The target is a Sel1 repeat family protein from Morganellaceae.

Target sequence: MKNRWIKIIFFSTAIMLSGNTMADILVPDKVYSHDPDFLASSNIKMPNTKDEFYSLIKLADDGNSEANWMVSVIYQQSGNNVEAEKYYQRSIDRQDDYMGPSAVNLGYMYDKNNNIKKAMELFHQAGDAGYYGGYQAVGTEYFLGRDIPLDFEKARFYYKKAAELGCYECQYYIDNWDEVVKLKMKDLKIEK

Starting minibinder sequence: EMTKEELDEWLKETKEKIEKATSIEELLKIMFEVMKVNKDTGYNIFFTVDGKLVEAFKRVQEAQ

A model of the two together, with the target as the first chain:
């Protein structure tokens, strides 16, 4: 079973740098990728210098969707949320091949900035566009119950939608749902 | 708040835990932690672990 979004979703990025004050923070000095296998599927080399990053920006601004996605992720990793949002939103507005992952990443940025309403809208938009990560994110919000009330029925519903779109681990949740709920309830009791 | 370096180390350790997991319950607990860290950091970190999780669920389910 092939998910059309799997080869498009490339940057396993797990960087949180506090880039919080200066114009130089808007253009990172160094960019990291944590997944060489995703880079091997990319048509564009990860920039290692400011000049290479400026060249990537020019390619993105000239309409290259993959470059636009890379610029979005690099800005987010660098803590430049203003620019990250601009480039994610551009992908969404164009409805390009990276729209799904872009909407999910922008949704997480809104969630971290205490705007769960906007985050959920973006996650739904990604799922509605056929990207399972959108519905996976919706299901997870109902499952965690941190910013919205916990709702196991809605969590199950959206994990099932994600599984239908190719979320393999979501299918394992659905297949083991009673155990998943039981373990979550135990986990909640421990957190008290 | 978790730093970039702390998140990178946590992801490395978490991938190792996934590889060594021997039960569905163990994998589900790891996934709960991934969900929490994903929300706490604001990054979509599922793709960092997705391939390892898929392989681990298959391995553990087939061993039962």
């Amino acid at each position: 079973m092939k998910n059309r979004w799997i080869k498009i979703i490339f940057f396993s990025t797990a960087i949180m740098l506090s880039g919080n004050t200066m114009a130089d923070i808007l253009v990172p000095d160094k960019v990291y990728s944590h997944d060489p296998d995703f880079l091997a599927s990319s048509n564009i080399k990860m920039p290692n210098t400011k000049d290479e990053f400026y060249s990537l920006i020019k390619l993105a601004d000239d309409g290259n969707s993959e470059a636009n996605w890379m610029v979005s992720v690099i800005y987010q990793q660098s803590g430049n949320n203003v620019e990250a949002e601009k480039y994610y939103q551009r992908s969404i507005d164009r409805q390009d091949d990276y729209m799904g992952p872009s909407a999910v990443n922008l949704g997480y940025m809104y969630d971290k900035n205490n705007n769960i309403k906007k985050a959920m809208e973006l996650f739904h938009q990604a799922g509605d566009a056929g990207y399972y990560g959108g519905y996976q994110a919706v299901g997870t919000e109902y499952f965690l119950g941190r910013d919205i009330p916990l709702d196991f029925e809605k969590a199950r519903f959206y994990y099932k939608k994600a599984a239908e779109l190719g979320c393999y681990e979501c299918q394992y949740y659905i297949d083991n749902w009673d155990e998943v709920v039981k373990l979550k309830m135990k986990d909640l009791k421990i957190e008290k | 708040e978790m730093t970039k370096e702390e998140l990178d180390e946590w992801l490395k350790e978490t991938k190792e835990k996934i590889e060594k997991a021997t039960s569905i319950e163990e994998l589900l607990k790891i996934m709960f932690e991934v969900m929490k860290v994903n929300k706490d950091t604001g990054y979509n970190i599922f793709f960092t672990v997705d391939g390892k999780l898929v392989e681990a669920f298959k391995r553990v389910q087939e061993a039962q």

All structures and binding outcomes here are model predictions, and experiments might show otherwise.

The first design put aspartate in place of Lys4 in the binder's first helix, and its predicted binding outlook was neutral. Lysine had rested against target Ile15, whereas aspartate met target Tyr32 in a shifted pose. Reversing the charge brought no evident advantage, so the starting design remained the best so far.

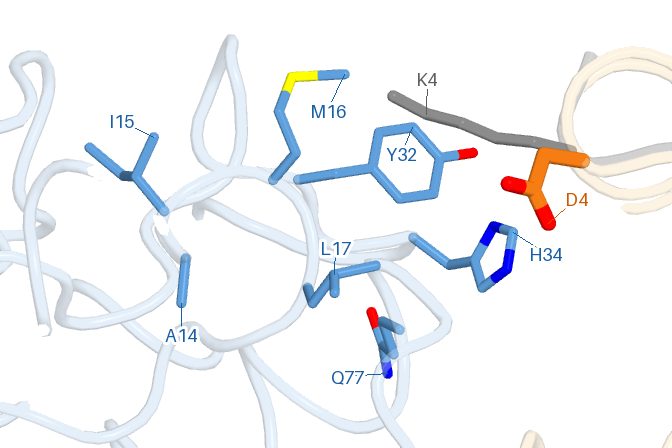
Aspartate (orange) in place of binder Lys4 (gray), with target residues in blue, including Ile15, Tyr32 and Gln77. These views use one predicted model apiece and draw its polar contacts as dashes; the description keeps to bonds found in a majority of the models.

With alanine in place of binder Glu1, predicted binding was on par with the best design so far. Neither residue made a lasting target contact from this terminal loop. Binder Lys4 gained a hydrogen bond to the backbone of target Gln77, but the substitution was not kept.

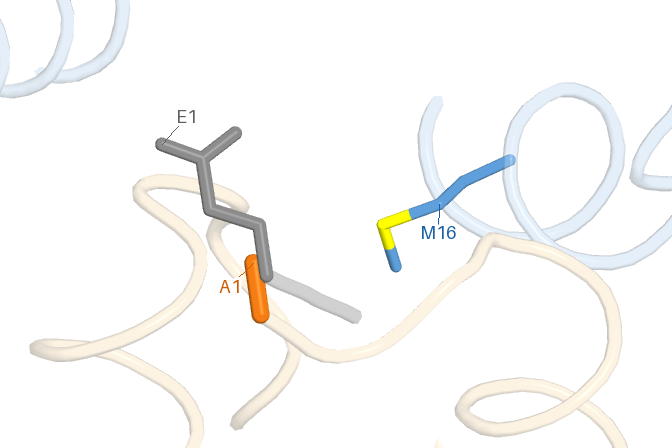
Alanine in place of binder Glu1, with target Met16.

The design with leucine in place of binder Asp8 maintained its computed affinity. This first-helix aspartate had only grazed target Ala14, and leucine found no steady partner. The binder moved, its Asn44 and Asp50 forming hydrogen bonds to target Asn105 and Tyr132 respectively, without net benefit. Asp8 stayed.

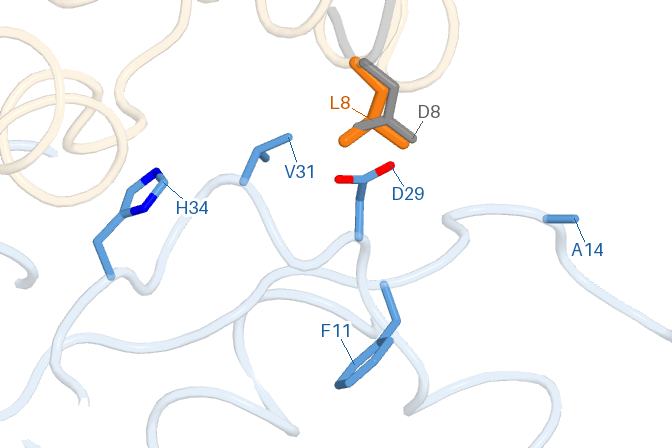
Leucine in place of binder Asp8, with target Phe11, Ala14 and Val31.

Isoleucine in place of Phe46, in the binder's third helix, preserved modelled binding. The ring had lain against target Gln136, while the smaller isoleucine only brushed target Gln136 and Glu169. New first-helix contacts with target Gln77 and Tyr32 in the altered pose may have compensated. Phe46 was retained.

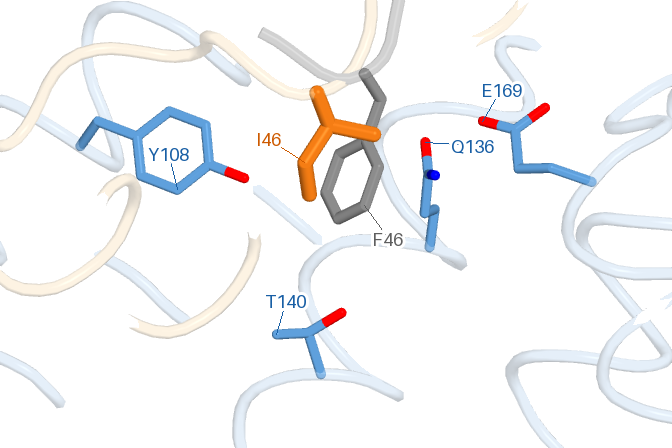
Isoleucine in place of binder Phe46, with target Gln136 and Glu169.

The design carrying leucine in place of binder Phe47 was predicted to bind as well as the best design so far. This third-helix position exchanged target Ile9 and Tyr131 for target Phe10, and binder Tyr43 reached target Gln77. One hydrophobic arrangement apparently served as well as another, and leucine was not adopted.

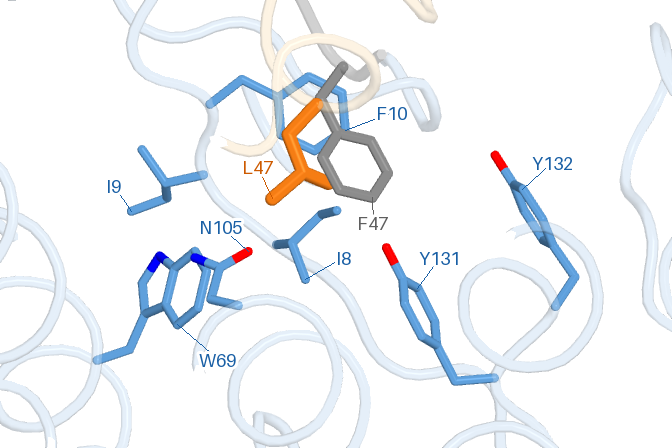
Leucine in place of binder Phe47, with target Ile9, Phe10 and Tyr131.

For alanine in place of binder Lys58, the computed outlook was neutral. Shortening this third-helix side chain removed its contact with target Tyr168 and left a faint one with target Tyr172. The repositioned binder engaged target Gln77 through its Lys4 and Tyr43, perhaps offsetting the loss. Lys58 stayed.

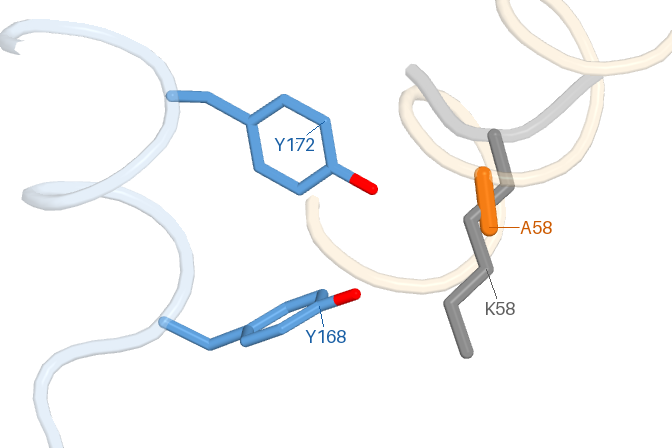
Alanine in place of binder Lys58, with target Tyr168 and Tyr172.

With arginine in place of Gln61, late in the binder's third helix, expected binding matched the best design so far. Glutamine had leaned on target Tyr172, but the pose changed and arginine held no steady contact. That interaction therefore seemed dispensable, and the starting sequence went forward.

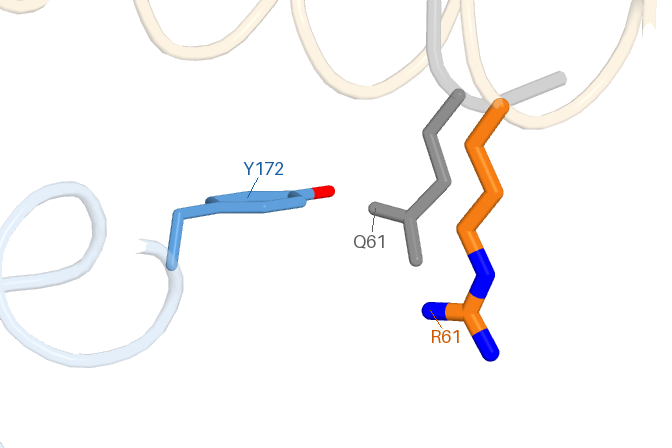
Arginine in place of binder Gln61, with target Tyr172.

The design with glutamate in place of Met35, in the binder's second helix, increased in predicted affinity. Methionine had nestled against target Thr140, Phe143 and Tyr173. Glutamate still touched Thr140 and Tyr173 and added hydrogen bonds to target Tyr159 and Tyr173. Tyrosine hydroxyls are good partners for a carboxylate, which may explain why an aromatic site favored a charged residue. Although the pose moved and binder Asn44, Phe46 and Gln61 lost contacts, this became the best design so far.

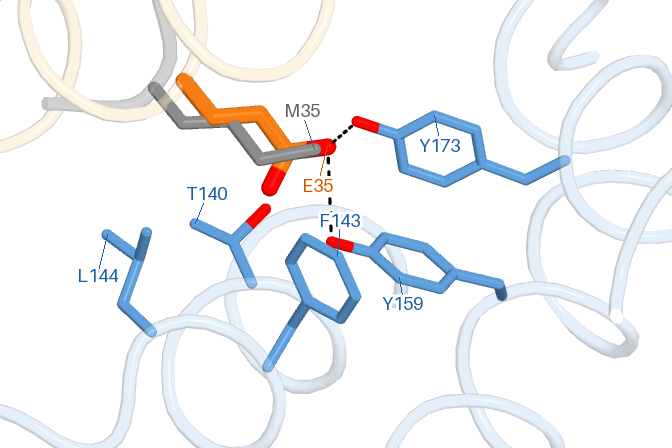
Glutamate in place of binder Met35, with target Thr140, Phe143, Tyr159 and Tyr173.

On that background, arginine in place of binder Lys4 diminished modelled binding. Lysine by now donated a hydrogen bond to the backbone of target Gln77. Arginine kept this bond and also engaged target Lys30 and Tyr32, as did binder Asp8 in the shifted pose. These richer contacts did not explain the decline, and arginine was dropped.

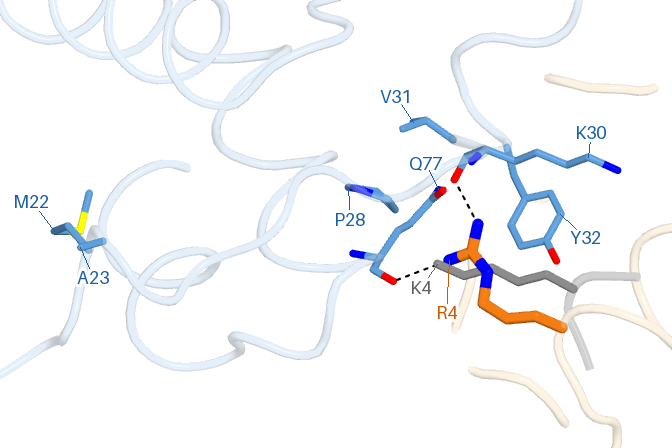
Arginine in place of binder Lys4, with target Lys30, Tyr32 and Gln77.

Valine in place of binder Ile24 gave a design predicted to bind as well as the best so far. Both side chains only skimmed target Asn176 from the second helix, so losing a methylene probably mattered little. The first helix gained contacts with target Lys30 and Tyr32 as the binder resettled, but Ile24 stayed.

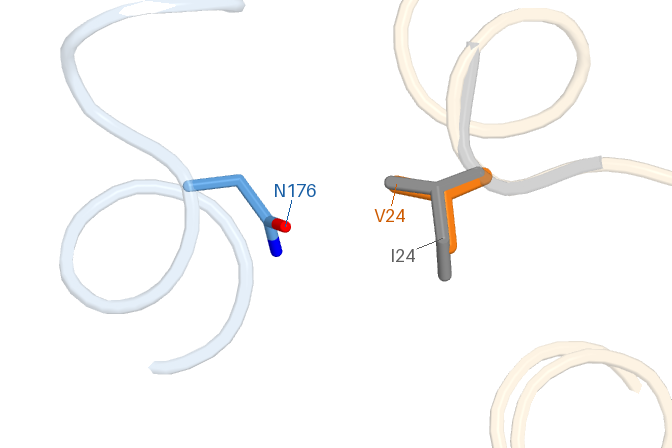
Valine in place of binder Ile24, with target Asn176.

For phenylalanine in place of Met31, in the binder's second helix, the predicted outlook was strongly negative. Both residues pressed against target Glu169 and Tyr173, so the partners alone did not explain the loss. The pose changed, suggesting that a rigid ring fitted poorly where flexible methionine could adapt. Met31 was kept.

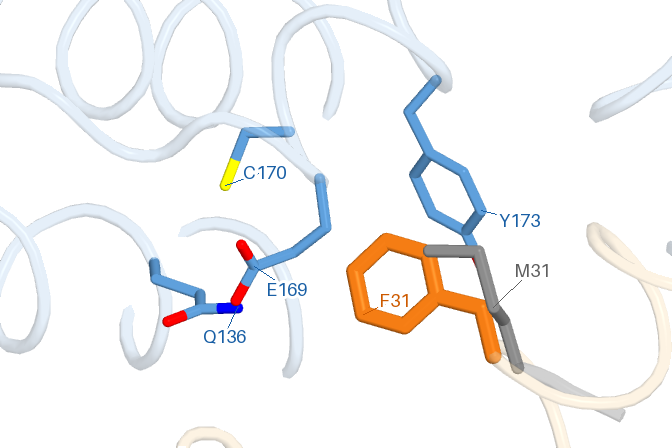
Phenylalanine in place of binder Met31, with target Glu169 and Tyr173.

With phenylalanine in place of binder Lys4, computed binding was worse than for the best design so far. The ring touched target Gln77 without lysine's hydrogen bond, and the displaced binder picked up contacts elsewhere. Arginine had kept that bond and also fared worse, so its loss was at most a partial explanation. Lys4 stayed.

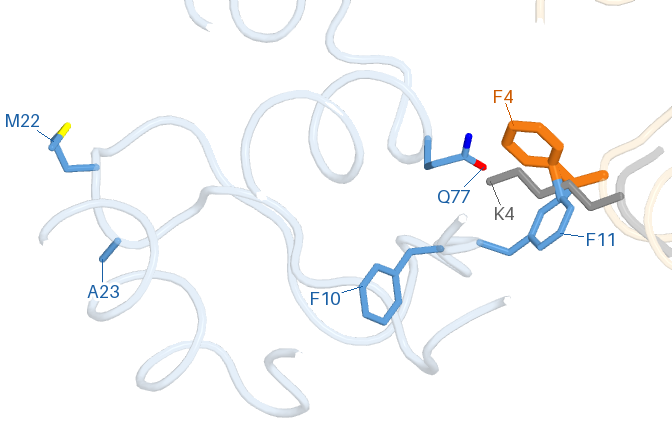
Phenylalanine in place of binder Lys4, with target Phe10, Met22 and Gln77.

The design with alanine in place of binder Met31 decreased in predicted affinity. Alanine reached target Tyr173 but no longer target Glu169, and contacts gained elsewhere in the new pose did not make up the difference. Together with the phenylalanine result, this suggested a need for both length and flexibility. Methionine remained.

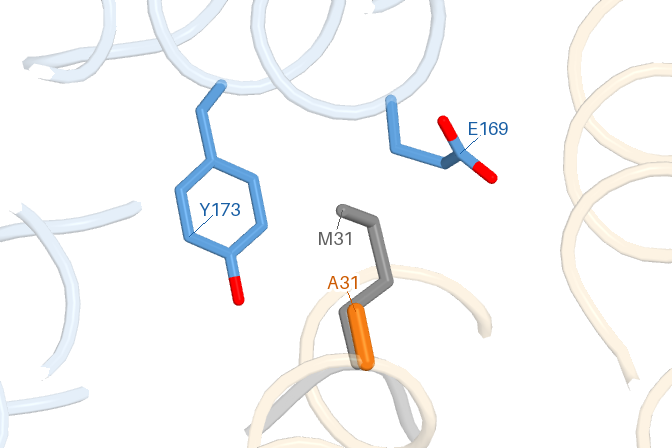
Alanine in place of binder Met31, with target Glu169 and Tyr173.

Proline in place of binder Phe47 preserved expected binding. The ring had been resting on target Tyr132, while proline lightly touched target Ser33 and His34 after the binder moved. Proline is often tolerated near the start of a helix, and, as with leucine, the ring seemed inessential. The substitution was not carried forward.

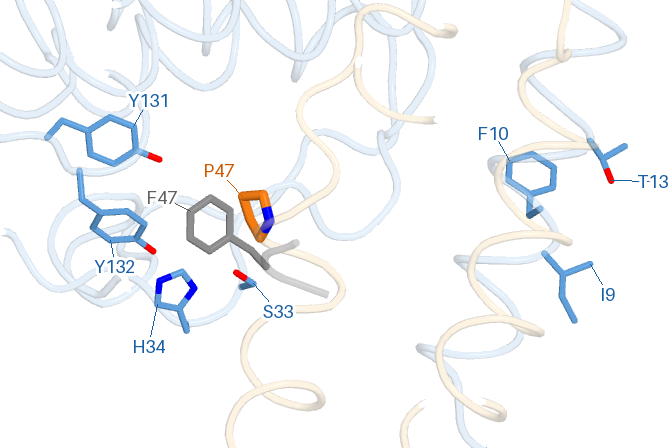
Proline in place of binder Phe47, with target Ser33, His34 and Tyr132.

Tyrosine in place of Asp50, in the binder's third helix, made a better predicted binder than the best design so far. Aspartate had sat near the similarly charged target Glu169, whereas tyrosine lay against target Tyr168. Relief of repulsion and added aromatic packing plausibly both helped. In the adjusted pose, binder Met31 reached target Tyr172 and the backbone of binder Phe46 hydrogen-bonded to target Tyr168, though binder Asn38 lost its bond to target Tyr108. Tyr50 was carried forward with Glu35.

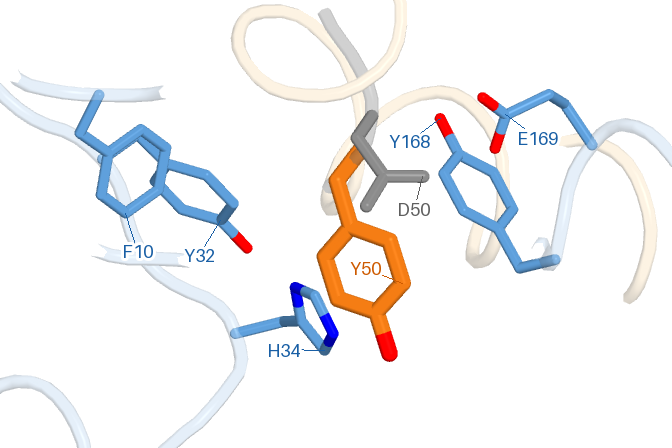
Tyrosine in place of binder Asp50, with target Tyr168 and Glu169.

For tyrosine in place of Thr41, at the end of the binder's second helix, the modelled outlook was sharply negative. Threonine's backbone had hydrogen-bonded to target Lys112, but tyrosine had no stable contact. The bulky ring may have forced the accompanying change of pose, which added some contacts but separated binder Glu35 from target Thr140 and binder Met31 from target Tyr172. Thr41 was retained.

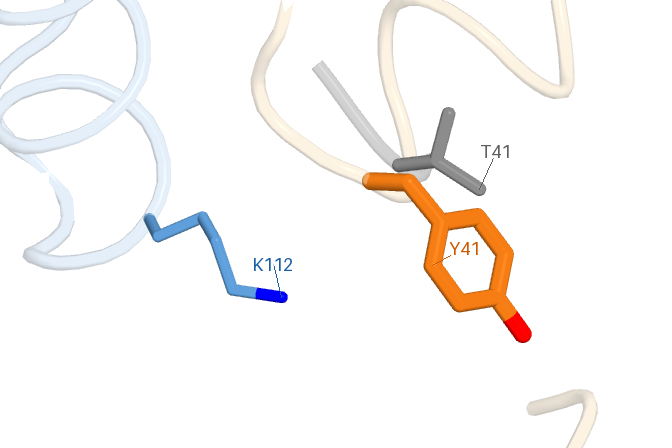
Tyrosine in place of binder Thr41, with target Lys112.

The design with tyrosine in place of Thr48, in the binder's third helix, gained predicted affinity. Threonine had scarcely reached target Thr13. Tyrosine settled against target Tyr32 and Pro36 and hydrogen-bonded to the backbone of target Ser33, so a long ring with a polar tip apparently suited this patch. Binder contacts with target Met16 and Leu17 were lost, while binder Lys4 gained a hydrogen bond to target Gln77. The substitution was kept.

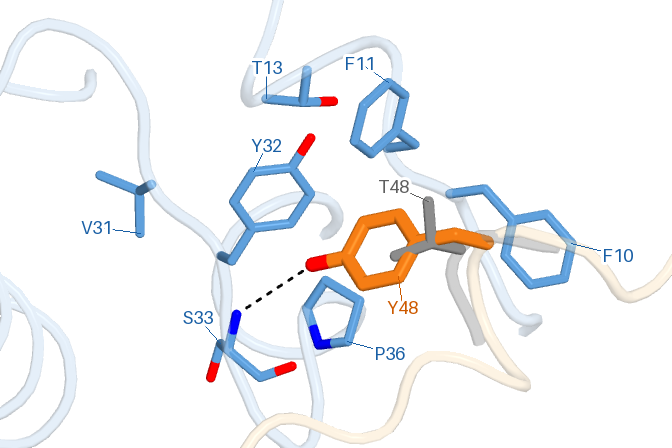
Tyrosine in place of binder Thr48, with target Tyr32, Ser33 and Pro36.

The best design overall combined Glu35, Tyr48 and Tyr50. Its modelled interface was confident, and its predicted binding was far better than at the start.

Final sequence: EMTKEELDEWLKETKEKIEKATSIEELLKIMFEVEKVNKDTGYNIFFYVYGKLVEAFKRVQEAQ

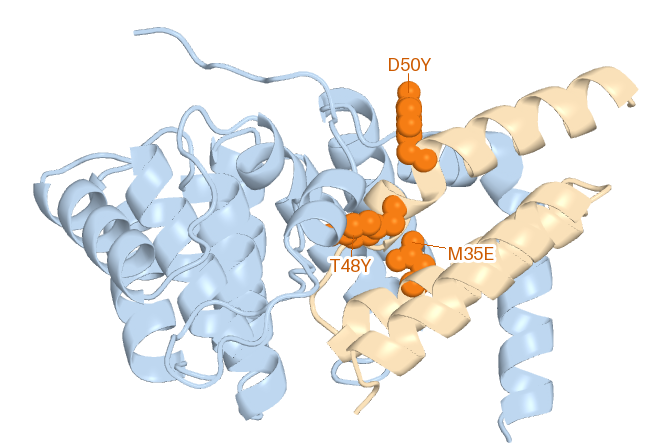
The final complex, with the target pale blue, the binder pale orange and binder Glu35, Tyr48 and Tyr50 as orange spheres.

For this target, the predictions favored a second helix that mixed hydrophobic and polar side chains. Binder Leu28 and Phe32 covered target Tyr173, Val180 and Leu183, while binder Lys36, Lys39 and Asp40 formed salt bridges, although none of these positions was varied. Binder position 31 did best with flexible methionine, and position 35 with a glutamate able to accept hydrogen bonds from target hydroxyls. In the binder's third helix, tyrosine was favored at position 48, against target Tyr32 and Pro36, and at position 50, against target Tyr168.

The substitutions tried at binder positions 1, 8, 24, 46, 47, 58 and 61 made little difference. The predictions argued against phenylalanine or alanine at binder position 31, tyrosine at 41, arginine or phenylalanine at 4, and leaving an acidic side chain at 50 beside target Glu169.